Client: What surface does this minibinder cover on the PD(D/E)XK endonuclease domain-containing protein from Xanthomonadaceae?

The target: MAQRQAHVPLEPVAYAALNSRQRENHNFQKVSARLADYGYVTLRLSDDWQGADFIAQHIDGRTFLRVQLKSRMGVARKYRHRGLWLCFPHAGQWYLCPHDGLLEYLLAECGIGHTASWSDKGEYTQSAPGRKHLDYLHRYRL

The starting binder: NDEEVREFAREFKKELKKISKQLRETLERLGRGSAEVYKRRLKNLKEFFKEWFPDELEEFIRENQ

The predicted pose of the binder on its target:
Amino acid sequence: MAQRQAHVPLEPVAYAALNSRQRENHNFQKVSARLADYGYVTLRLSDDWQGADFIAQHIDGRTFLRVQLKSRMGVARKYRHRGLWLCFPHAGQWYLCPHDGLLEYLLAECGIGHTASWSDKGEYTQSAPGRKHLDYLHRYRL
Amino acid sequence: NDEEVREFAREFKKELKKISKQLRETLERLGRGSAEVYKRRLKNLKEFFKEWFPDELEEFIRENQ
């Protein structure tokens, strides 16, 4: 009888059981694997290097993305005009969209300019994107 | 000020070295580690990385001529 694999753990681990650093690494690994399907290699940046978490380089050798990896949809005034792509999960899917484009949409169509978080801190996050958000984000689903 | 610019230049060089190493290691894992492929990809990565902060970097270069 072949040796059992009981001493090699192969059971899924719940995301909630991971600590903060483990979750960051877990998400980066998953996004990197997904972006490989699109022909990208990922190059991890130092913590909070200019608002980005990693650079993605396409196999064409010429196309690059500056990516901010977040646990939810969110925009910030301080990240405007940085050429950043925002990457976040929702409902089991990863989204990858230009930060400034999403910000312009949220200001124009979703009223975030009237929120206290935007007025006071120049920040807006949404853990549960609604229909208006998803209508815009649909084309950016990975 | 000069100290802030020098600190940025040091962090920029450190970061570029870090991502250049990652690129080489990744290309080697994918079977694309020939010196010519690495040099071309690294050149493009350096150009892209410099474009991230062209105004700050250009000002630093001018002031340190």

Consultant: Two binder helices lie across target strands bearing V41, L43, I55, Q57, F64 and R66, and loops bearing L45, S46, W49, Q50 and I59. All structures and binding effects here are computed, not measured, and may be mistaken. Each step is compared with the template, the best design so far.

Client: In the binder's second helix, R41 hydrogen-bonds to target Q57 and I59, while N44 bonds to target G61 and touches F64. Is R41F with N44G a downgrade?

Consultant: Yes, a large predicted downgrade, with no reliable binding pose. Both changes remove polar side chains, and this step cannot separate their effects.

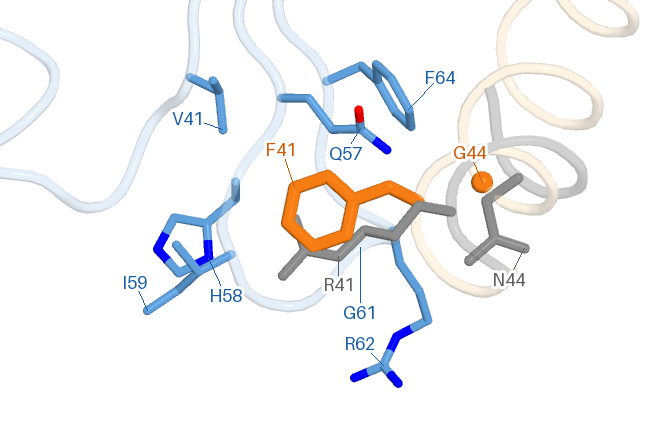
R41F and N44G near target Q57, I59, G61 and F64, with old side chains gray, new ones orange and target residues blue. Dashes in these pictures mark polar contacts in a single prediction; the text goes by what most predictions agree on, which may be fewer bonds.

Client: Binder L23, in the first helix, rests on target L43. Does L23A hurt or help?

Consultant: It hurts badly in the prediction, leaving the pose uncertain. Alanine is probably too short to cover that hydrophobic spot.

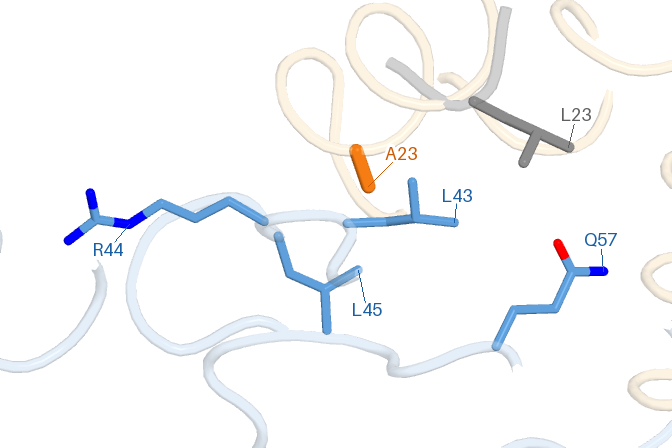
L23A near target L43 and Q57.

Client: Binder I19, a turn earlier, grazes target L43, R44, L45 and I55. Does I19Y make it stick better?

Consultant: No, predicted binding is much worse, with no clear placement. Tyrosine may be too bulky here.

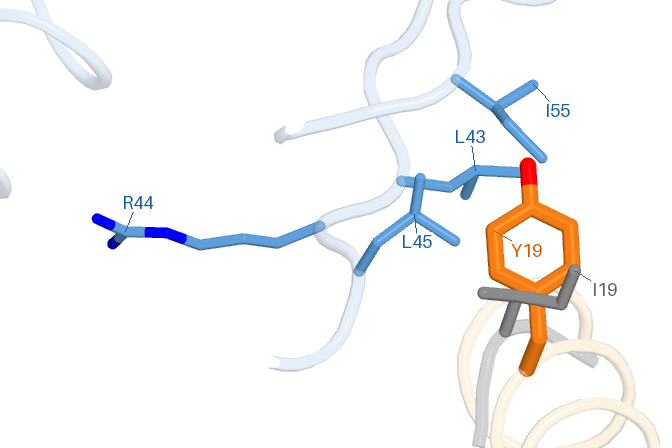
I19Y near target L43, R44, L45 and I55.

Client: Binder F49, in the second helix, contacts target W49 and I55. How does F49Y rate?

Consultant: It is predicted to hurt severely, and no convincing complex forms. The added hydroxyl may be stranded among nonpolar groups.

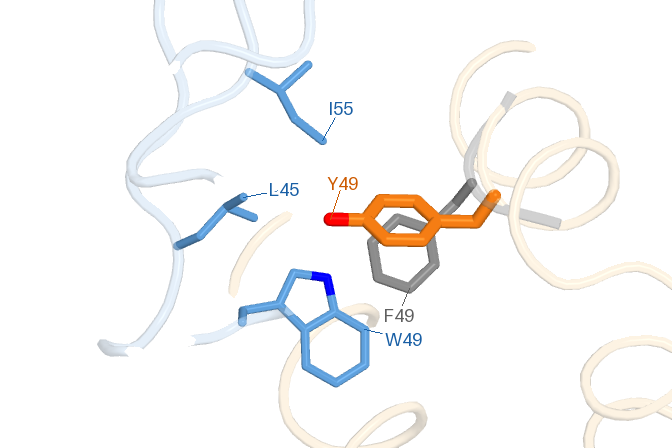
F49Y near target L45, W49 and I55.

Client: Binder F8, in the first helix, brushes target Q50, and N44 still meets target G61 and F64. Does F8L with N44G improve recognition?

Consultant: Yes, predicted recognition improves, and the pair enters the template. Binder L8 makes no lasting contact, G44 only skims target G61 and F64, and binder F53 leaves target Q50. These losses don't explain the gain, and neither change can take the credit alone. Since N44G is tolerated here, R41F looks the likelier problem earlier.

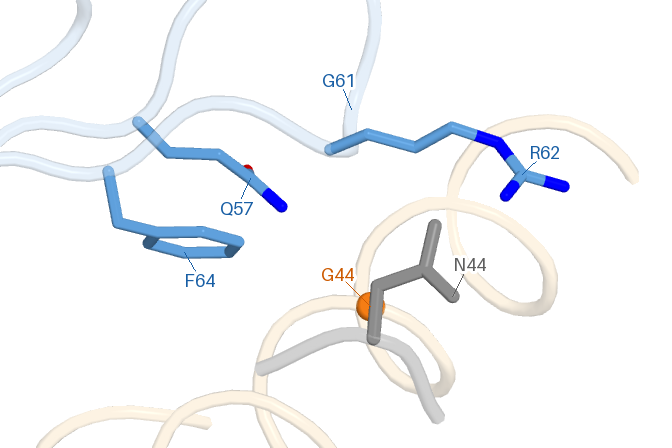
N44G near target Q57, G61 and F64.

Client: Binder E15, in the first helix, lies against target L45, S46 and W49, hydrogen-bonding to the backbone and side chain of S46. Is E15N a step down?

Consultant: Yes, a steep one as modelled, without a dependable pose. Asparagine is shorter and uncharged, so it probably cannot reproduce that bonding.

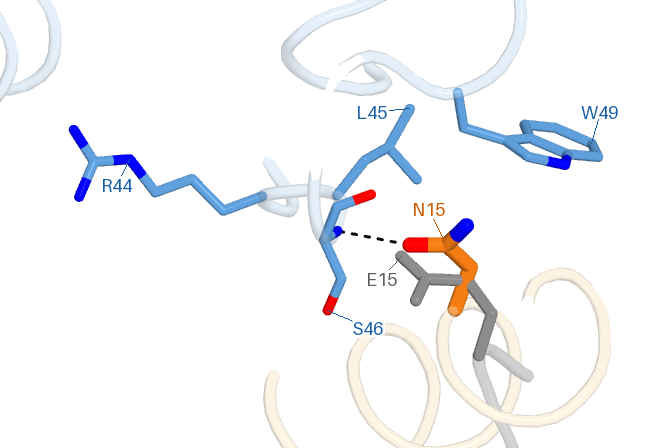
E15N near target L45, S46 and W49.

Client: Binder I19 sits near target L43, and the binder's own L45, in the second helix, contacts target L43 and F64. Does I19K with L45M hurt or help?

Consultant: It is expected to hurt greatly, and the placement becomes unclear. Burying lysine's charge could be costly, though methionine may also fit poorly.

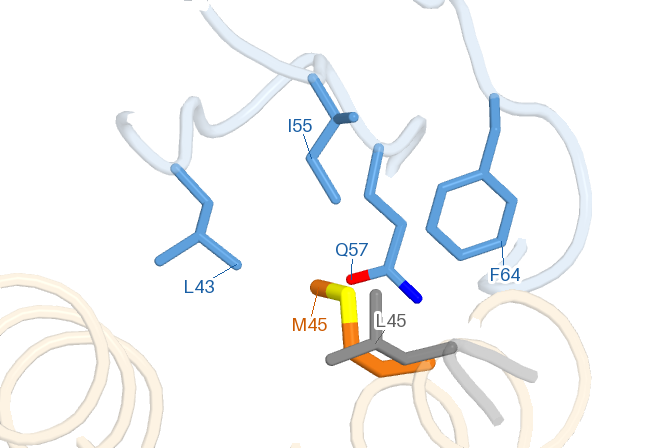
L45M near target L43, I55 and F64.

Client: Binder F12, in the first helix, leans on target W49. Does F12Y tighten binding?

Consultant: Yes, predicted binding improves, so Y12 joins the template. The ring stays on target W49 and gains a hydrogen bond to Q50, while binder R41 picks up contact with target I59. Here a hydroxyl apparently has a polar partner within reach.

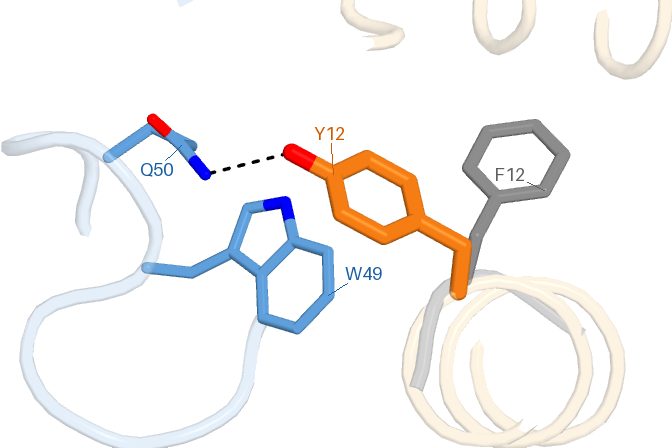
F12Y near target W49 and Q50.

Client: Binder E15 bonds to target S46, while A35, in the second helix, has no regular target contact. How would you rate E15N with A35P?

Consultant: Very harmful in the model, with no settled pose. Proline may disturb the helix, but E15N was already damaging alone.

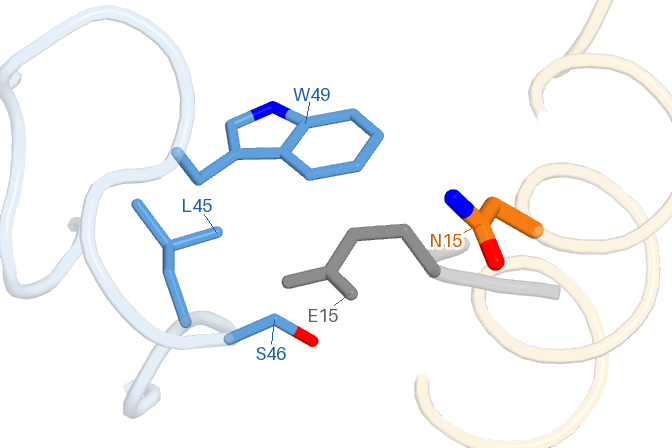
E15N near target L45, S46 and W49.

Client: Binder F49 now contacts just target W49. Is recognition better with F49M?

Consultant: No, computed recognition falls sharply, and no pose is trustworthy. Taken with F49Y, this suggests a need for a ring that is wholly nonpolar.

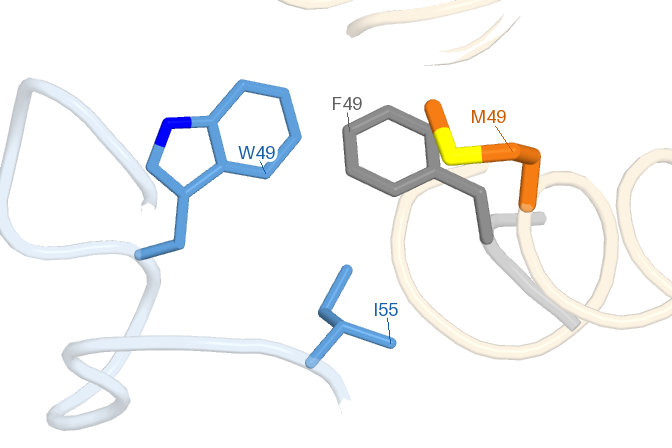
F49M near target W49 and I55.

Client: Binder R41 bonds to target Q57 and touches I59, and binder L45 covers target L43 and F64. Should R41K with L45R count as a downgrade?

Consultant: Yes, a major predicted one, with the complex poorly defined. L45R brings charge onto a hydrophobic patch, and lysine may not bond as arginine does. Either could be responsible.

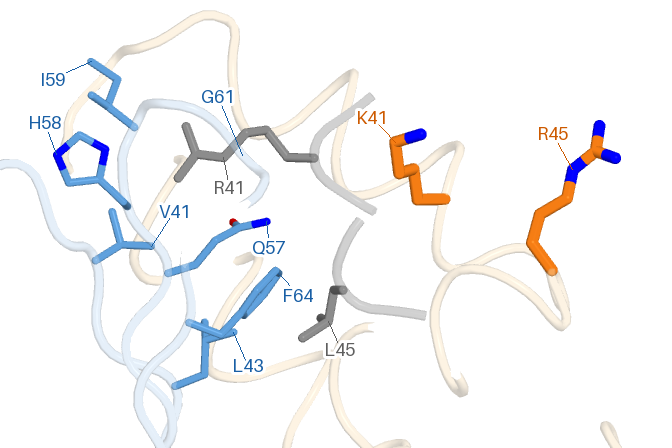
R41K and L45R near target L43, Q57, I59 and F64.

Client: Binder L45 again rests on target L43 and F64, and E51, further along that helix, forms a salt bridge with target R66. Does L45I with E51L hurt or help?

Consultant: It hurts heavily in the prediction, which finds no firm placement. Leucine cannot form the salt bridge, and isoleucine branches closer to the backbone, so both changes are suspects.

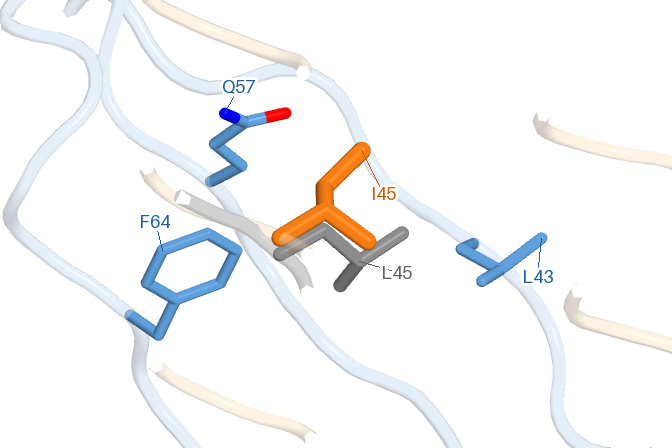
L45I near target L43, Q57 and F64.

Client: Binder K13, in the first helix, makes no consistent target contact. Does K13R make it stick better?

Consultant: No, predicted binding stays roughly where it was, and the template keeps lysine. Arginine also stays clear of the target and preserves the charge, which probably explains it.

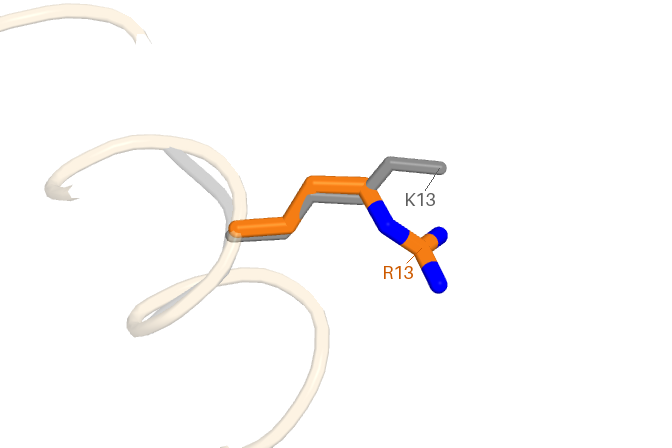
K13R, with no target residue close enough to be drawn.

Client: Binder E11 grazes target W49, while Y12 lies on it and bonds to target Q50. What is the rating for E11I with Y12L?

Consultant: A large predicted loss, with no credible pose. Leucine lacks both the ring and the hydroxyl, a plausible cause, though E11I may contribute.

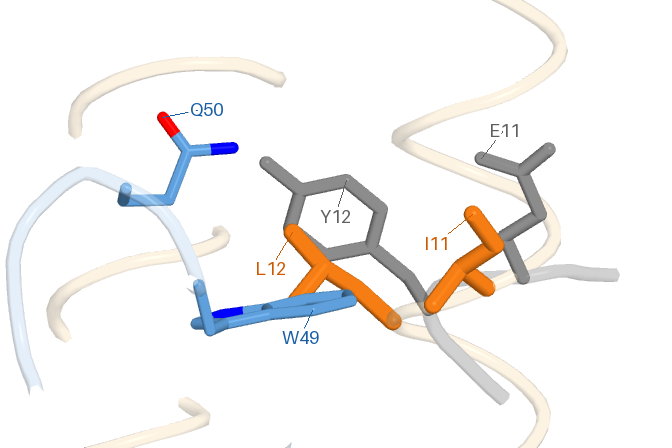
E11I and Y12L near target W49 and Q50.

Client: Binder R41 meets target Q57 and I59, and F48, in the same helix, contacts target I55, F64 and R66. Does R41T with F48V improve recognition?

Consultant: No, modelled recognition is far worse, and the pose is unresolved. Both replacements are shorter and may leave gaps.

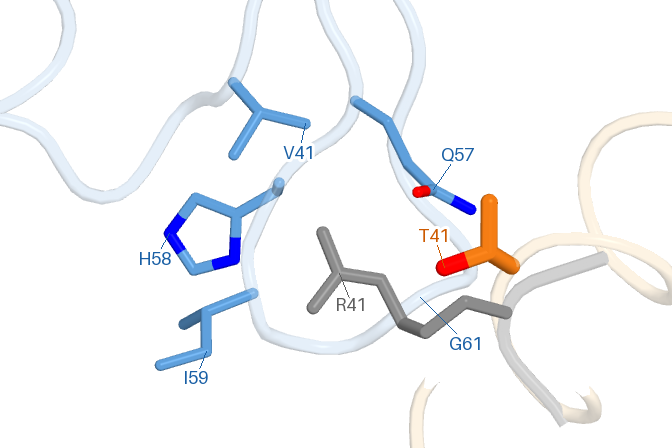
R41T near target Q57, I59 and G61.

Client: In the binder's first helix, Q22 touches target L43 and R44 and bonds to the R44 backbone, while L30 skims target V41. Is Q22E with L30F a downgrade?

Consultant: Yes, a severe one by prediction, with no stable placement. Glutamate cannot donate a hydrogen bond as glutamine can, which may matter, but the bulkier phenylalanine could also interfere.

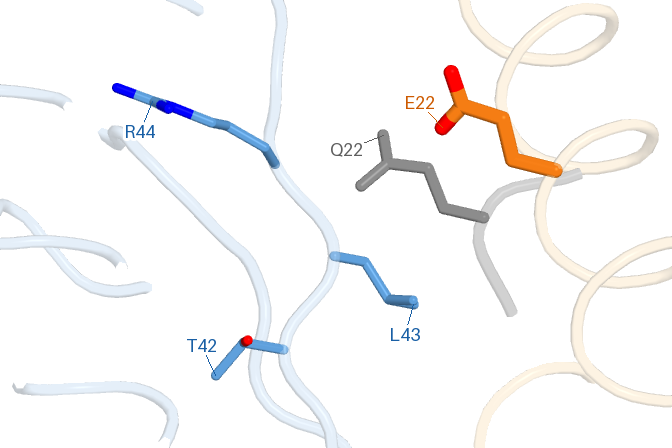
Q22E near target T42, L43 and R44.

Client: Binder I19 now rests on target L43. Does I19L hurt or help?

Consultant: It helps predicted binding, and L19 goes into the template. Leucine contacts target L45 as well as L43. Its branching probably fits this hydrophobic spot better, without tyrosine's bulk or lysine's charge.

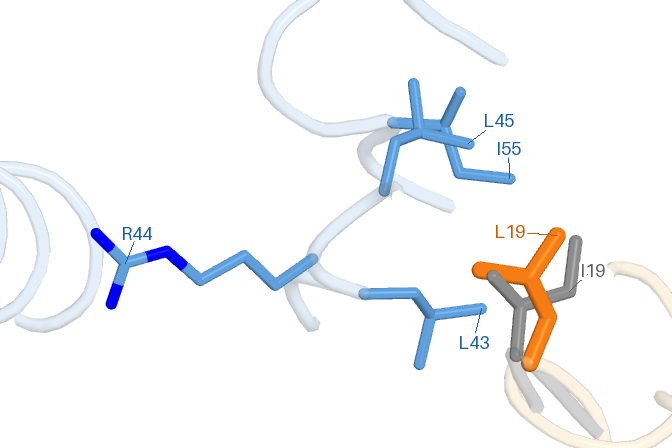
I19L near target L43, L45 and I55.

Client: In this template, binder E15 still touches target L45, S46 and W49 and bonds to S46. Does E15N improve binding here?

Consultant: No, predicted binding is far worse. Binder N15 keeps only the bond to the target S46 backbone. Binder Y12 loses target W49 and Q50, and binder E51 loses target R66. New contacts, from binder K18 to target S46 and binder W52 to target A52, apparently don't compensate. Glutamate's reach and charge may steady the wider interface.

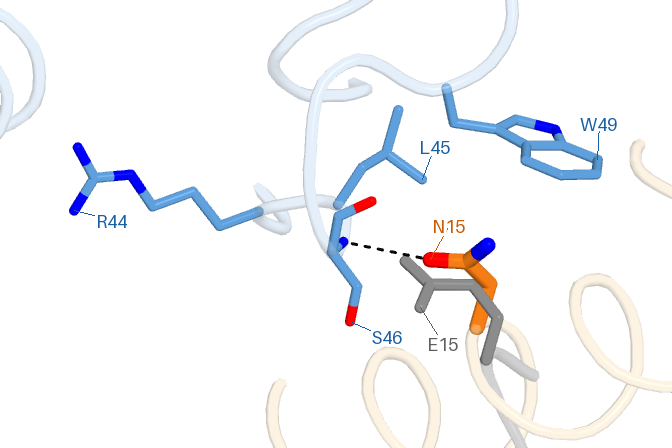
E15N near target R44, L45, S46 and W49.

Client: Which design comes out best?

Consultant: The one carrying F8L, F12Y, I19L and N44G. It has a confidently modelled interface and is predicted to bind far better than the start.

Its sequence: NDEEVRELAREYKKELKKLSKQLRETLERLGRGSAEVYKRRLKGLKEFFKEWFPDELEEFIRENQ

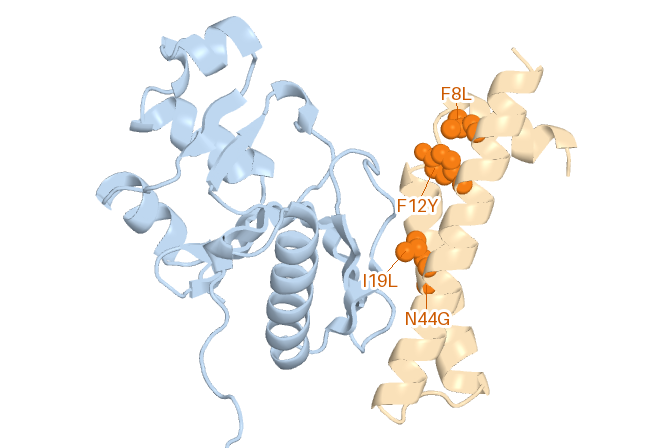
The final complex, with the target pale blue, the binder pale orange and side chains that differ from the start as orange spheres.

Client: What does this target want from a binder?

Consultant: The predictions favor close hydrophobic packing, edged by polar groups with definite partners. They favor leucine at binder positions 19 and 23 over target L43, phenylalanine at 49 against target W49, and tyrosine at 12 to span target W49 and Q50. Glutamate at 15, bonded to target S46, is preferred over asparagine in every template tried.

They also support keeping binder L45 and F48 over target F64, Q22 at the target R44 backbone, R41 at target Q57, and E51 at target R66, although these were changed only in pairs. Binder T26, R40 and W52 contact the target too, but are untested.

The predictions argue against shrinking the packing side chains, crowding position 19, or putting charges or unpartnered hydroxyls on the hydrophobic patch. Even a conservative change there can be costly.